# Substitutions in a minibinder against a polymerase nucleotidyl transferase domain

The target was a polymerase nucleotidyl transferase domain-containing protein from Cyanobacteriota.

Target sequence: MGTPQPEALRREPPAKTLGAGLEAPEIAAALARLRLDPDVQEIRLFGSRARGEARPGSDLDLLLILKGSLTPERERQLRARTRALLLPLLPVDLDLLISDAATTSHWAGSRWHVLGHIHREGVRLDGA

Starting binder sequence: SEREEMIDEVAESLRLSEETGVRFLAPIKPPGSSPEEKLEEAARLYREGAERAGIPIRDIRVEGRRLRVGDYRLRLKDDLLLIEQ

Folding the sequences together gives this model.
């Protein structure tokens, strides 16, 4: 059951960006904080929420694109701090993919690679 | 062919993972009419991709609703193979 919205839902990046079940302002604030993380270049929503097909229980599917080159240590550290930030607030499962700009660009045109799929279907969360 | 393209992309993804130590994601849309068939075909695609890449990954098999690729476990979600966290 989703959180009731104020009668004056006038914000551009409001609850409708993530869809049903994830309207709580704490979730939006956490994502805003994540977008300001010094290692994070971009956050993309994918999956049913990006398609506008989400139900309240649908997973939250996120791709994080790092500034600079992805390494195992950077992936592990970003994954850990992202999960620490979001999991206490999320009423649904989190699917978290981590890439860097070069790799994301390399696969963007692929019919078969998941990064190509996200390039075509994903939604940039910072209002881009 | 579409299948050959998938094998090439699996091979390229495995080579990149070998070079960087970072696990890169698998191709989507393995052929099949059921999740089980898609996972079995995905297993075959990874075996062929590993061979093409020259990377010996010996433990590639379906485990229930998951696909094992060496030390990785992948699950099929909306036709995407995602590495389990």
């Amino acid at each position: 059951m989703g959180t009731p919205q104020p009668e004056a839902l006038r914000r551009e990046p409001p609850a409708k960006t993530l869809g049903a079940g994830l309207e709580a302002p704490e979730i939006a604030a956490a994502l805003a904080r994540l977008r300001l993380d010094p290692d994070v270049q971009e956050i993309r929503l994918f999956g049913s929420r990006a398609r506008g097909e989400a139900r309240p229980g649908s997973d939250l599917d996120l791709l994080l694109i790092l500034k600079g080159s992805l390494t195992p240590e950077r992936e592990r550290q970003l994954r850990a701090r992202t999960r620490a930030l979001l999991l206490p607030l999320l009423p649904v499962d989190l699917d978290l993919l981590i890439s860097d700009a070069a790799t994301t660009s390399h696969w963007a045109g692929s019919r078969w690679h998941v990064l190509g799929h996200i390039h075509r279907e994903g939604v940039r969360l910072d209002g881009a | 062919s579409e299948r050959e393209e998938m094998i090439d992309e699996v091979a390229e993804s495995l080579r990149l993972s070998e070079e960087t130590g970072v696990r890169f994601l698998a191709p989507i849309k393995p052929p099949g009419s059921s999740p089980e068939e898609k996972l079995e075909e995905a297993a075959r695609l990874y075996r062929e991709g590993a061979e093409r890449a020259g990377i010996p990954i010996r433990d590639i098999r379906v485990e229930g609703r998951r696909l094992r690729v060496g030390d990785y476990r992948l699950r099929l979600k909306d036709d995407l193979l995602l590495i389990e966290q």

All structures and binding effects described here were predicted by computation, and none was measured.

## E9R

According to the model, E9R likely diminished binding relative to the starting design, which was the initial template (the best design so far). In the binder's first helix, Glu9 had lain against target Trp107 and Trp112 and hydrogen-bonded to Ser110 and the backbone of His113. Arginine only grazed Trp107. The binder shifted, and although its helix found some new contacts, Glu2 and Glu5 both lost their salt bridges to target Arg111. A longer, positive side chain apparently could not replace a carboxylate that accepted hydrogen bonds here.

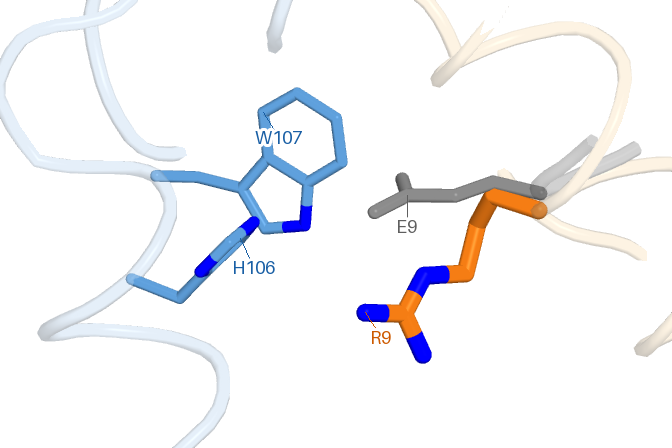
E9R near target His106 and Trp107, with the old binder laid onto the new pose, the old side chain gray, the new one orange and target residues blue. Throughout, dashed lines are the polar contacts of just the one model drawn; the description keeps to bonds found in a majority of the models.

## V22A

The V22A candidate was predicted to be a worse binder. In the binder's loop, Val22 had rested against target Leu70, Thr71 and Pro72, whereas alanine reached only Leu70. The two missing methyl groups probably cost useful packing, which a new contact between binder Arg23 and target Glu75 did not repay.

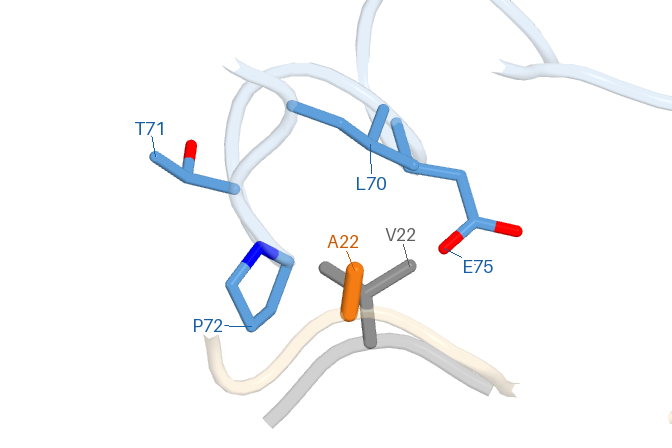
V22A beside target Leu70, Thr71, Pro72 and Glu75.

## P27L

The P27L substitution enhanced predicted affinity and entered the template. The contacts did not explain this: the loop proline had brushed target Trp112 and His113, and leucine merely brushed Trp112. Because proline restricts the backbone, its removal may have let the binder's loop settle more comfortably.

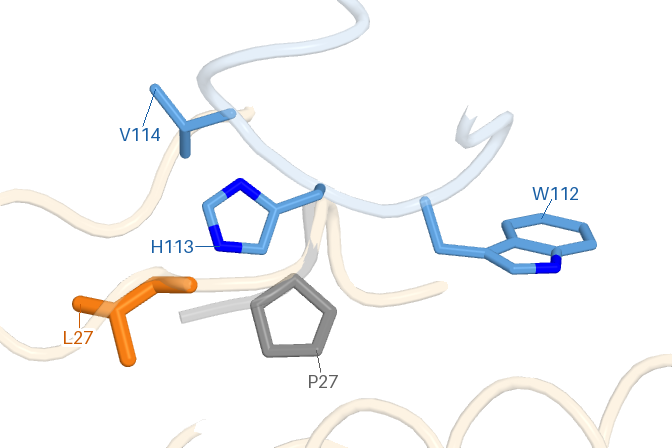
P27L with target Trp112, His113 and Val114.

## A26Q

For A26Q, the computed verdict was neutral, and the template was unchanged. Ala26 in the binder's loop had made only a glancing contact with target His113. Glutamine extended toward target Leu97, Trp112, His113 and Val114 but engaged none firmly, which may be why its extra reach brought no advantage.

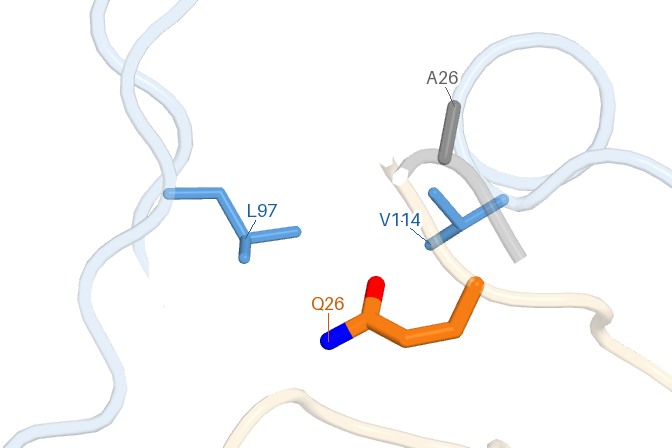
A26Q near target Leu97 and Val114, with the old binder laid onto the new pose.

## I28F

From what the model indicated, I28F likely had no effect on binding. Ile28 in the binder's loop had leaned on target Trp112. Phenylalanine kept that contact, added target His113 and His117, and showed a backbone hydrogen bond to Trp112 that the starting design had also possessed. The broader footprint was not enough by itself, and the template retained isoleucine.

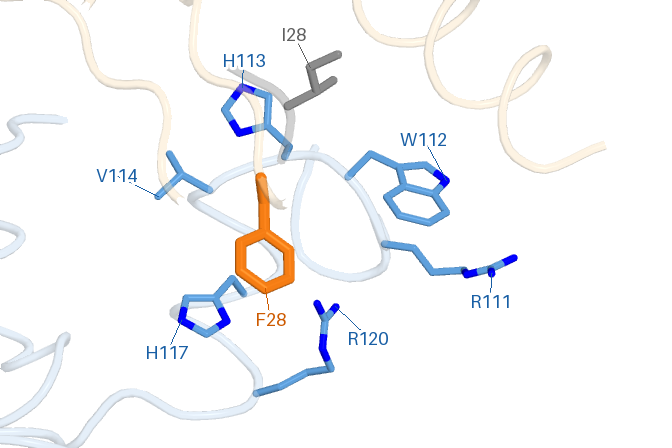
I28F among target Arg111, Trp112, His113, Val114, His117 and Arg120.

## A26Q, I28F and P56D

The candidate combining A26Q, I28F and P56D was modelled as a better binder and became the template. Binder Gln26 sat against target Val114, where alanine had only skimmed His113. Binder Phe28 kept the Trp112 contact, added a backbone hydrogen bond to it and reached target His117. Binder loop position 56 made no lasting contact as either proline or aspartate, while binder Ser13 gained a contact with target Trp107.

The first two substitutions had each been neutral, and P56D was never examined alone. The gain could therefore have come from their combination or from an indirect effect of the aspartate.

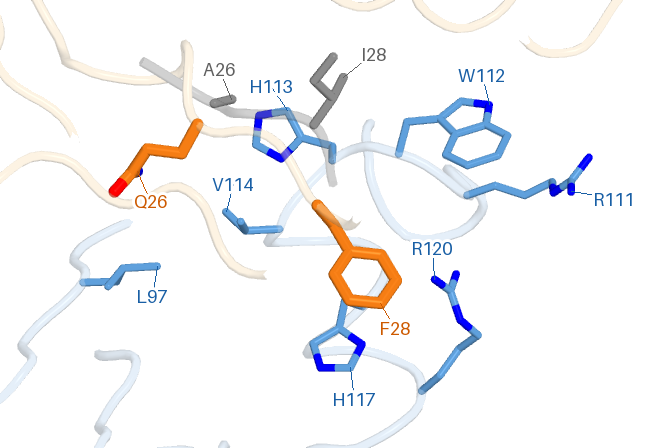
I28F and A26Q with target Leu97, Arg111, Trp112, His113, Val114, His117 and Arg120.

## E5Q, E9I and L27W

Together, E5Q, E9I and L27W greatly reduced predicted affinity. In the binder's helix, Gln5 lost the glutamate's salt bridge to target Arg111 and its hydrogen bond to Trp112. Binder Ile9 lay against target Trp107, Trp112 and His113 but could not keep the hydrogen bond to Ser110. Binder Trp27 contacted Trp112, as leucine had in the template. Elsewhere, binder Ser13 left target Trp107, and binder Phe24 lost its backbone hydrogen bond to target His113.

Stripping two carboxylates from the helix was a plausible cause, consistent with E9R, although the three effects could not be separated.

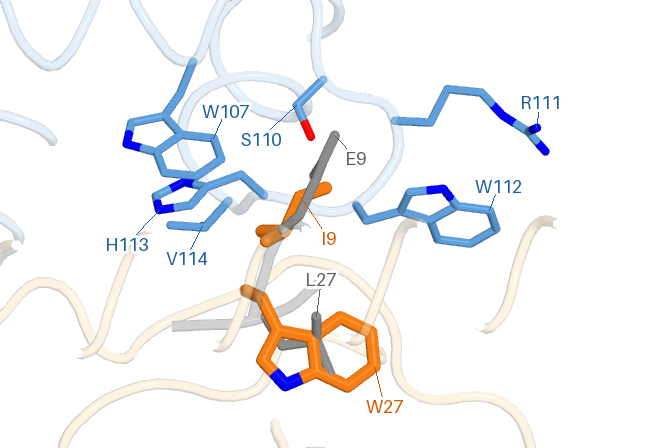
E9I and L27W with target Trp107, Ser110, Arg111, Trp112, His113 and Val114.

## F24Q

The verdict on F24Q was a predicted gain, and the substitution was carried forward. Phe24 in the binder's loop had contacted target Leu70 and Thr103 and made a backbone hydrogen bond to His113. Glutamine gave up Leu70, preserved the other two interactions and added a hydrogen bond to target Trp107.

Nearby, binder Gln26 formed a backbone hydrogen bond with target Val114, and binder Leu16 met target His106, although binder Val22 withdrew from target Thr71 and Pro72. The site seemed to favor an amide capable of hydrogen bonding over a purely hydrophobic ring.

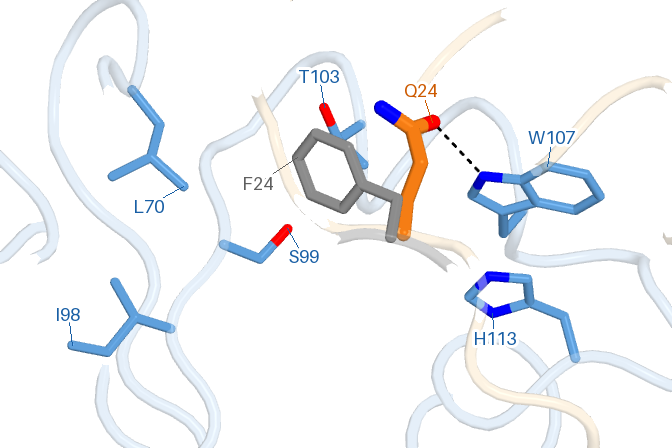
F24Q with target Leu70, Ile98, Ser99, Thr103, Trp107 and His113.

## R23Y

The model suggested that R23Y likely diminished binding. Arg23 in the binder's loop had formed a salt bridge with target Glu75 while lying near the like charge of target Arg79. Tyrosine held no stable contact, and binder Leu27 and Phe28 lost contacts with target Trp112 and His113, respectively. The attraction to Glu75 was presumably worth more than relief from the neighboring positive charge.

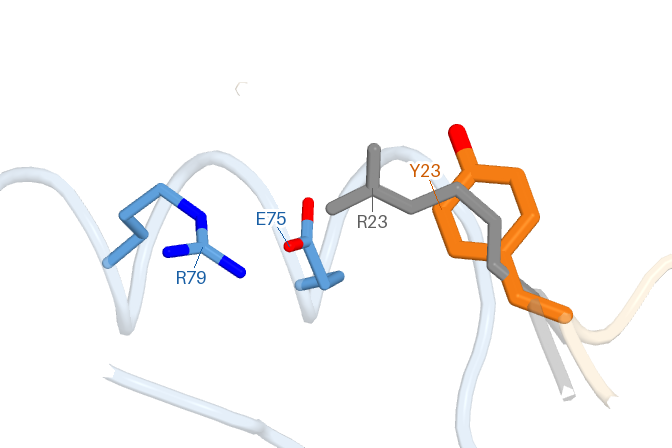
R23Y near target Glu75 and Arg79.

## F28Y

As modelled, F28Y was probably a neutral change, so phenylalanine stayed. Tyrosine preserved this loop residue's backbone hydrogen bond to target Trp112 and its packing with Trp112, His113 and His117. It also reached target Val114 and hydrogen-bonded to His117. A hydroxyl must shed water to form such a bond, a cost that may have cancelled the benefit.

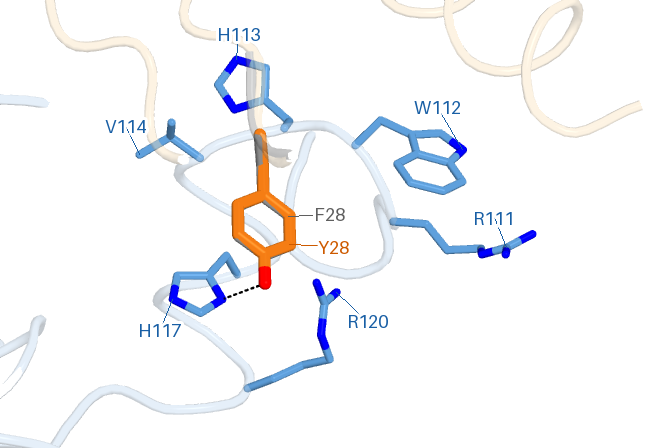
F28Y among target Arg111, Trp112, His113, Val114, His117 and Arg120.

## L16I

The L16I substitution reduced computed affinity. Leu16 in the binder's first helix had packed against target His106, but isoleucine only skirted His106 and Trp107. Binder Val22 regained target Thr71 and Pro72 without rescuing the candidate. Since the two side chains are isomers, shape was the likely issue: branching nearer the backbone seemed to leave His106 poorly covered.

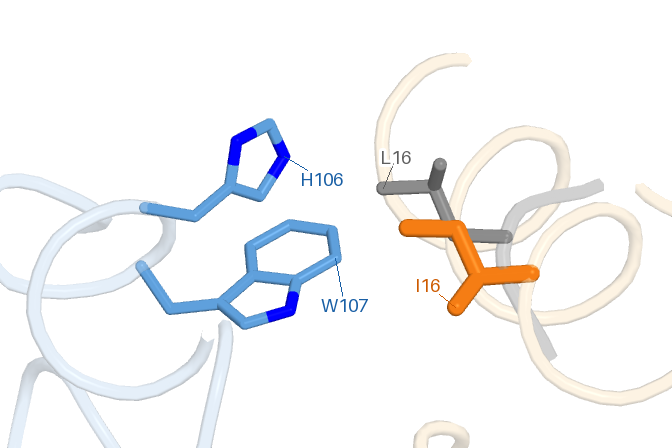
L16I beside target His106 and Trp107.

## Q26M

For Q26M, the predicted verdict was a loss. Binder Gln26 had both rested on target Val114 and shared a backbone hydrogen bond with it, whereas methionine made no persistent contact. Binder Glu5 also lost its packing with target Trp112. Methionine has the same backbone groups as glutamine, so the missing bond suggested that the side chain influenced how the loop sat.

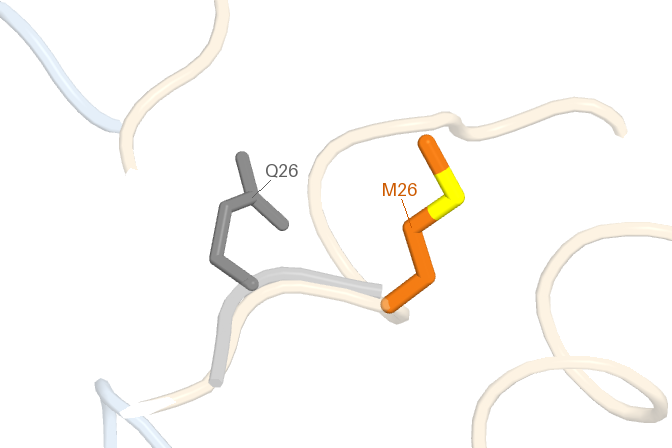
Q26M with the old binder laid onto the new pose and no target residue close enough to be drawn.

## E4R, Q26F and E84L

By the model's account, E4R, Q26F and E84L together likely diminished binding. Binder Phe26 lay against target His113 and Val114 but lacked glutamine's backbone hydrogen bond to Val114. Binder positions 4, in the helix, and 84, in a loop, had no stable target contact before or after. The lost bond echoed Q26M, but the other substitutions also made the binder's net charge more positive, so the cause remained unresolved.

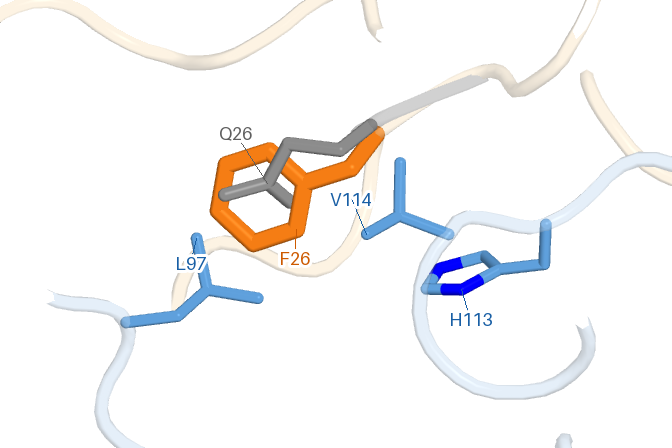
Q26F with target Leu97, His113 and Val114.

## K29Y

The K29Y candidate was expected to be a worse binder. Lys29 in the binder's loop had lain against target Trp112, and tyrosine found no steady partner. Binder Glu5 and Phe28 also lost packing with Trp112, and binder Gln24 left target Thr103, although binder Leu16 gained target Trp107. A flexible lysine chain probably fitted beside Trp112 more easily than a rigid ring.

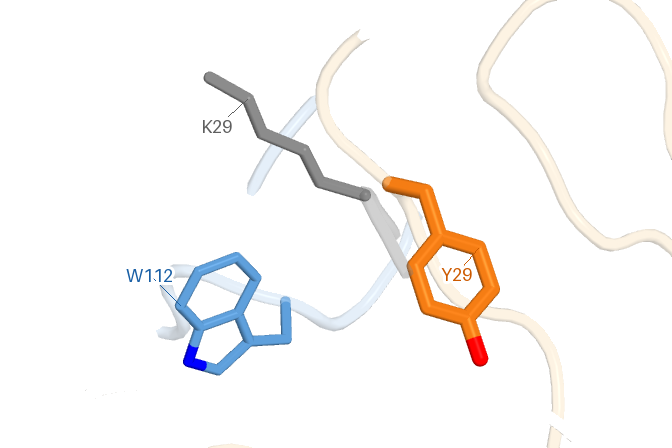
K29Y near target Trp112.

## M6R

The M6R substitution was neutral with respect to predicted affinity and was not adopted. At this position in the binder's helix, methionine and arginine both contacted target Trp112, although binder Glu9 and Leu27 lost their packing against that residue. Arginine's aliphatic stem may have stood in for methionine.

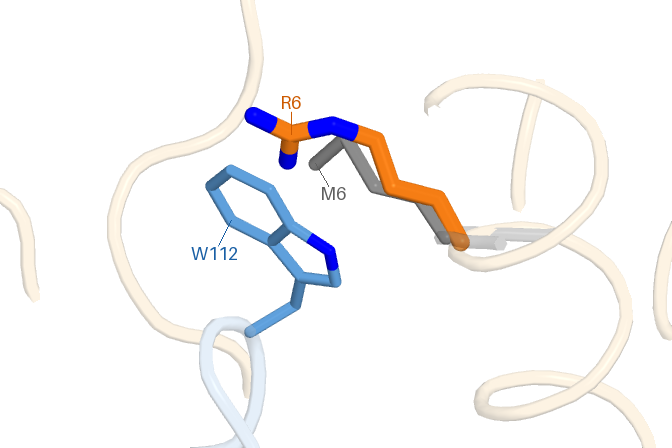
M6R beside target Trp112.

## S13K

The computed verdict on S13K was a loss. Ser13 in the binder's helix had contacted target Trp107, and lysine reached both Trp107 and His113. However, binder Gln24 lost its hydrogen bond to Trp107 and its contact with target Thr103, while binder Leu16 left target His106. The longer side chain appeared to gain its contact by displacing more valuable ones.

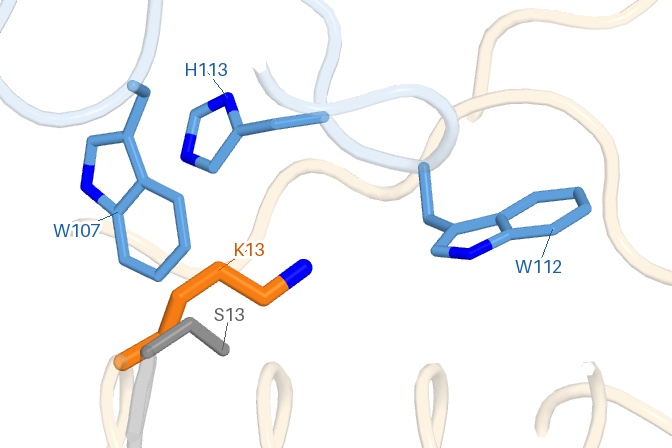
S13K with target Trp107, Trp112 and His113.

## E2L

In the model, E2L likely had no effect on binding, and the template kept glutamate. Near the start of the binder's helix, leucine maintained the contact with target Trp112 but gave up the salt bridge to target Arg111. That bridge may have been dispensable because binder Glu5 still paired with the same arginine.

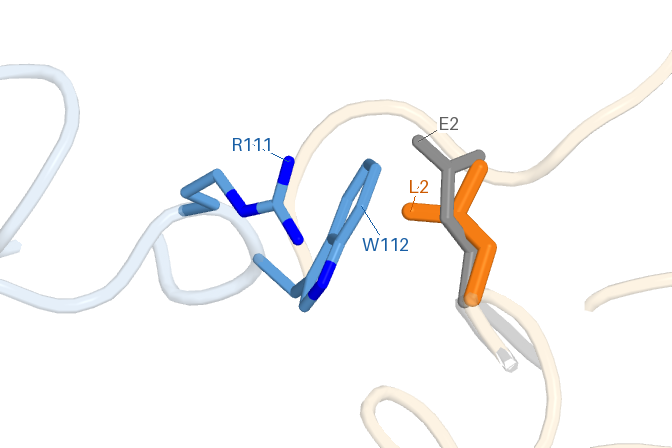
E2L beside target Arg111 and Trp112.

## D78T

D78T was predicted to be a neutral change and was not retained. The binder's loop residue Asp78 had formed a salt bridge with target Arg51 in the starting design, but scarcely reached it in the template, so there was probably little to lose. Threonine made no lasting contact. New hydrogen bonds from binder Glu9 and Gln85 to the target's Trp112 backbone and Arg79, respectively, brought no net benefit.

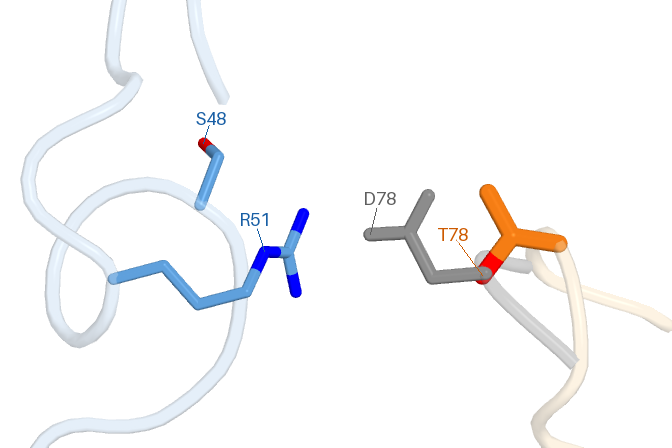
D78T near target Ser48 and Arg51.

## G21I

The G21I substitution reduced predicted affinity. Gly21 in the binder's loop had only grazed target Pro72, whereas isoleucine packed against it. Elsewhere, binder Gln85 gained target Arg79, and binder Glu5 lost packing with target Trp112. These contacts did not clearly explain the result; glycine may have permitted a backbone turn that isoleucine strained.

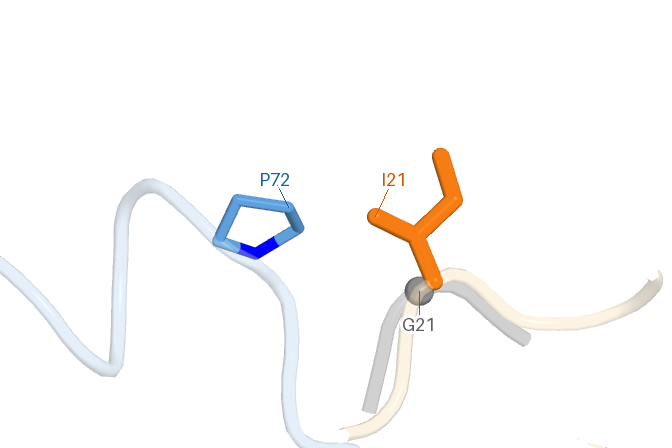
G21I beside target Pro72.

## The design with F24Q, A26Q, P27L, I28F and P56D

The best design overall was the template established by F24Q, which also carried P27L and the jointly introduced A26Q, I28F and P56D. It was predicted to bind far better than the starting design, and its interface was modelled with confidence.

Final binder sequence: SEREEMIDEVAESLRLSEETGVRQLQLFKPPGSSPEEKLEEAARLYREGAERAGIDIRDIRVEGRRLRVGDYRLRLKDDLLLIEQ

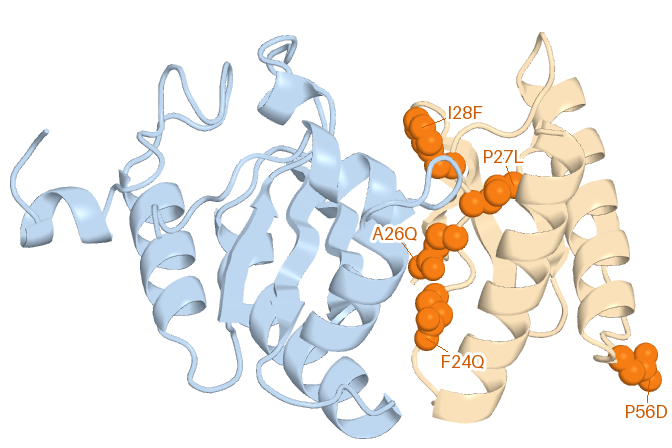
The final complex, with the target pale blue, the binder pale orange and the side chains that differ from the start shown as orange spheres.

## What the predictions favored

The predictions favored a binder that enclosed the target segment from His106 to His117, especially Trp107 and Trp112, with a helix and a loop. On the binder's helix, this meant glutamate at position 9 for target Ser110 and both tryptophans, probably an acidic partner such as Glu5 for target Arg111, a small residue at 13, and leucine at 16 against target His106.

In the binder's loop, the preferred residues were glycine at 21, valine at 22 for target Leu70, and arginine at 23 for target Glu75. Glutamine at 24 hydrogen-bonded to target Trp107, and glutamine at 26 accompanied backbone pairing with target Val114. Leucine at 27, phenylalanine or tyrosine at 28 and lysine at 29 gathered around target Trp112.

On the binder's strands, Arg75 and Lys77 met the target's acidic Asp59, Asp61 and Asp95, while Leu80 and Leu82 covered target Phe46, Val114 and His117. These positions were never varied, so their importance was inferred from contacts alone. Binder positions 2, 6 and 78 each tolerated the one substitution examined.

The predictions disfavored long basic residues at binder positions 9 and 13, isoleucine at 16 or 21, alanine at 22, tyrosine at 23 or 29, and methionine at 26. Extra contacts alone were a poor guide, and the better designs preserved the hydrogen bonds and packing around the target's two tryptophans.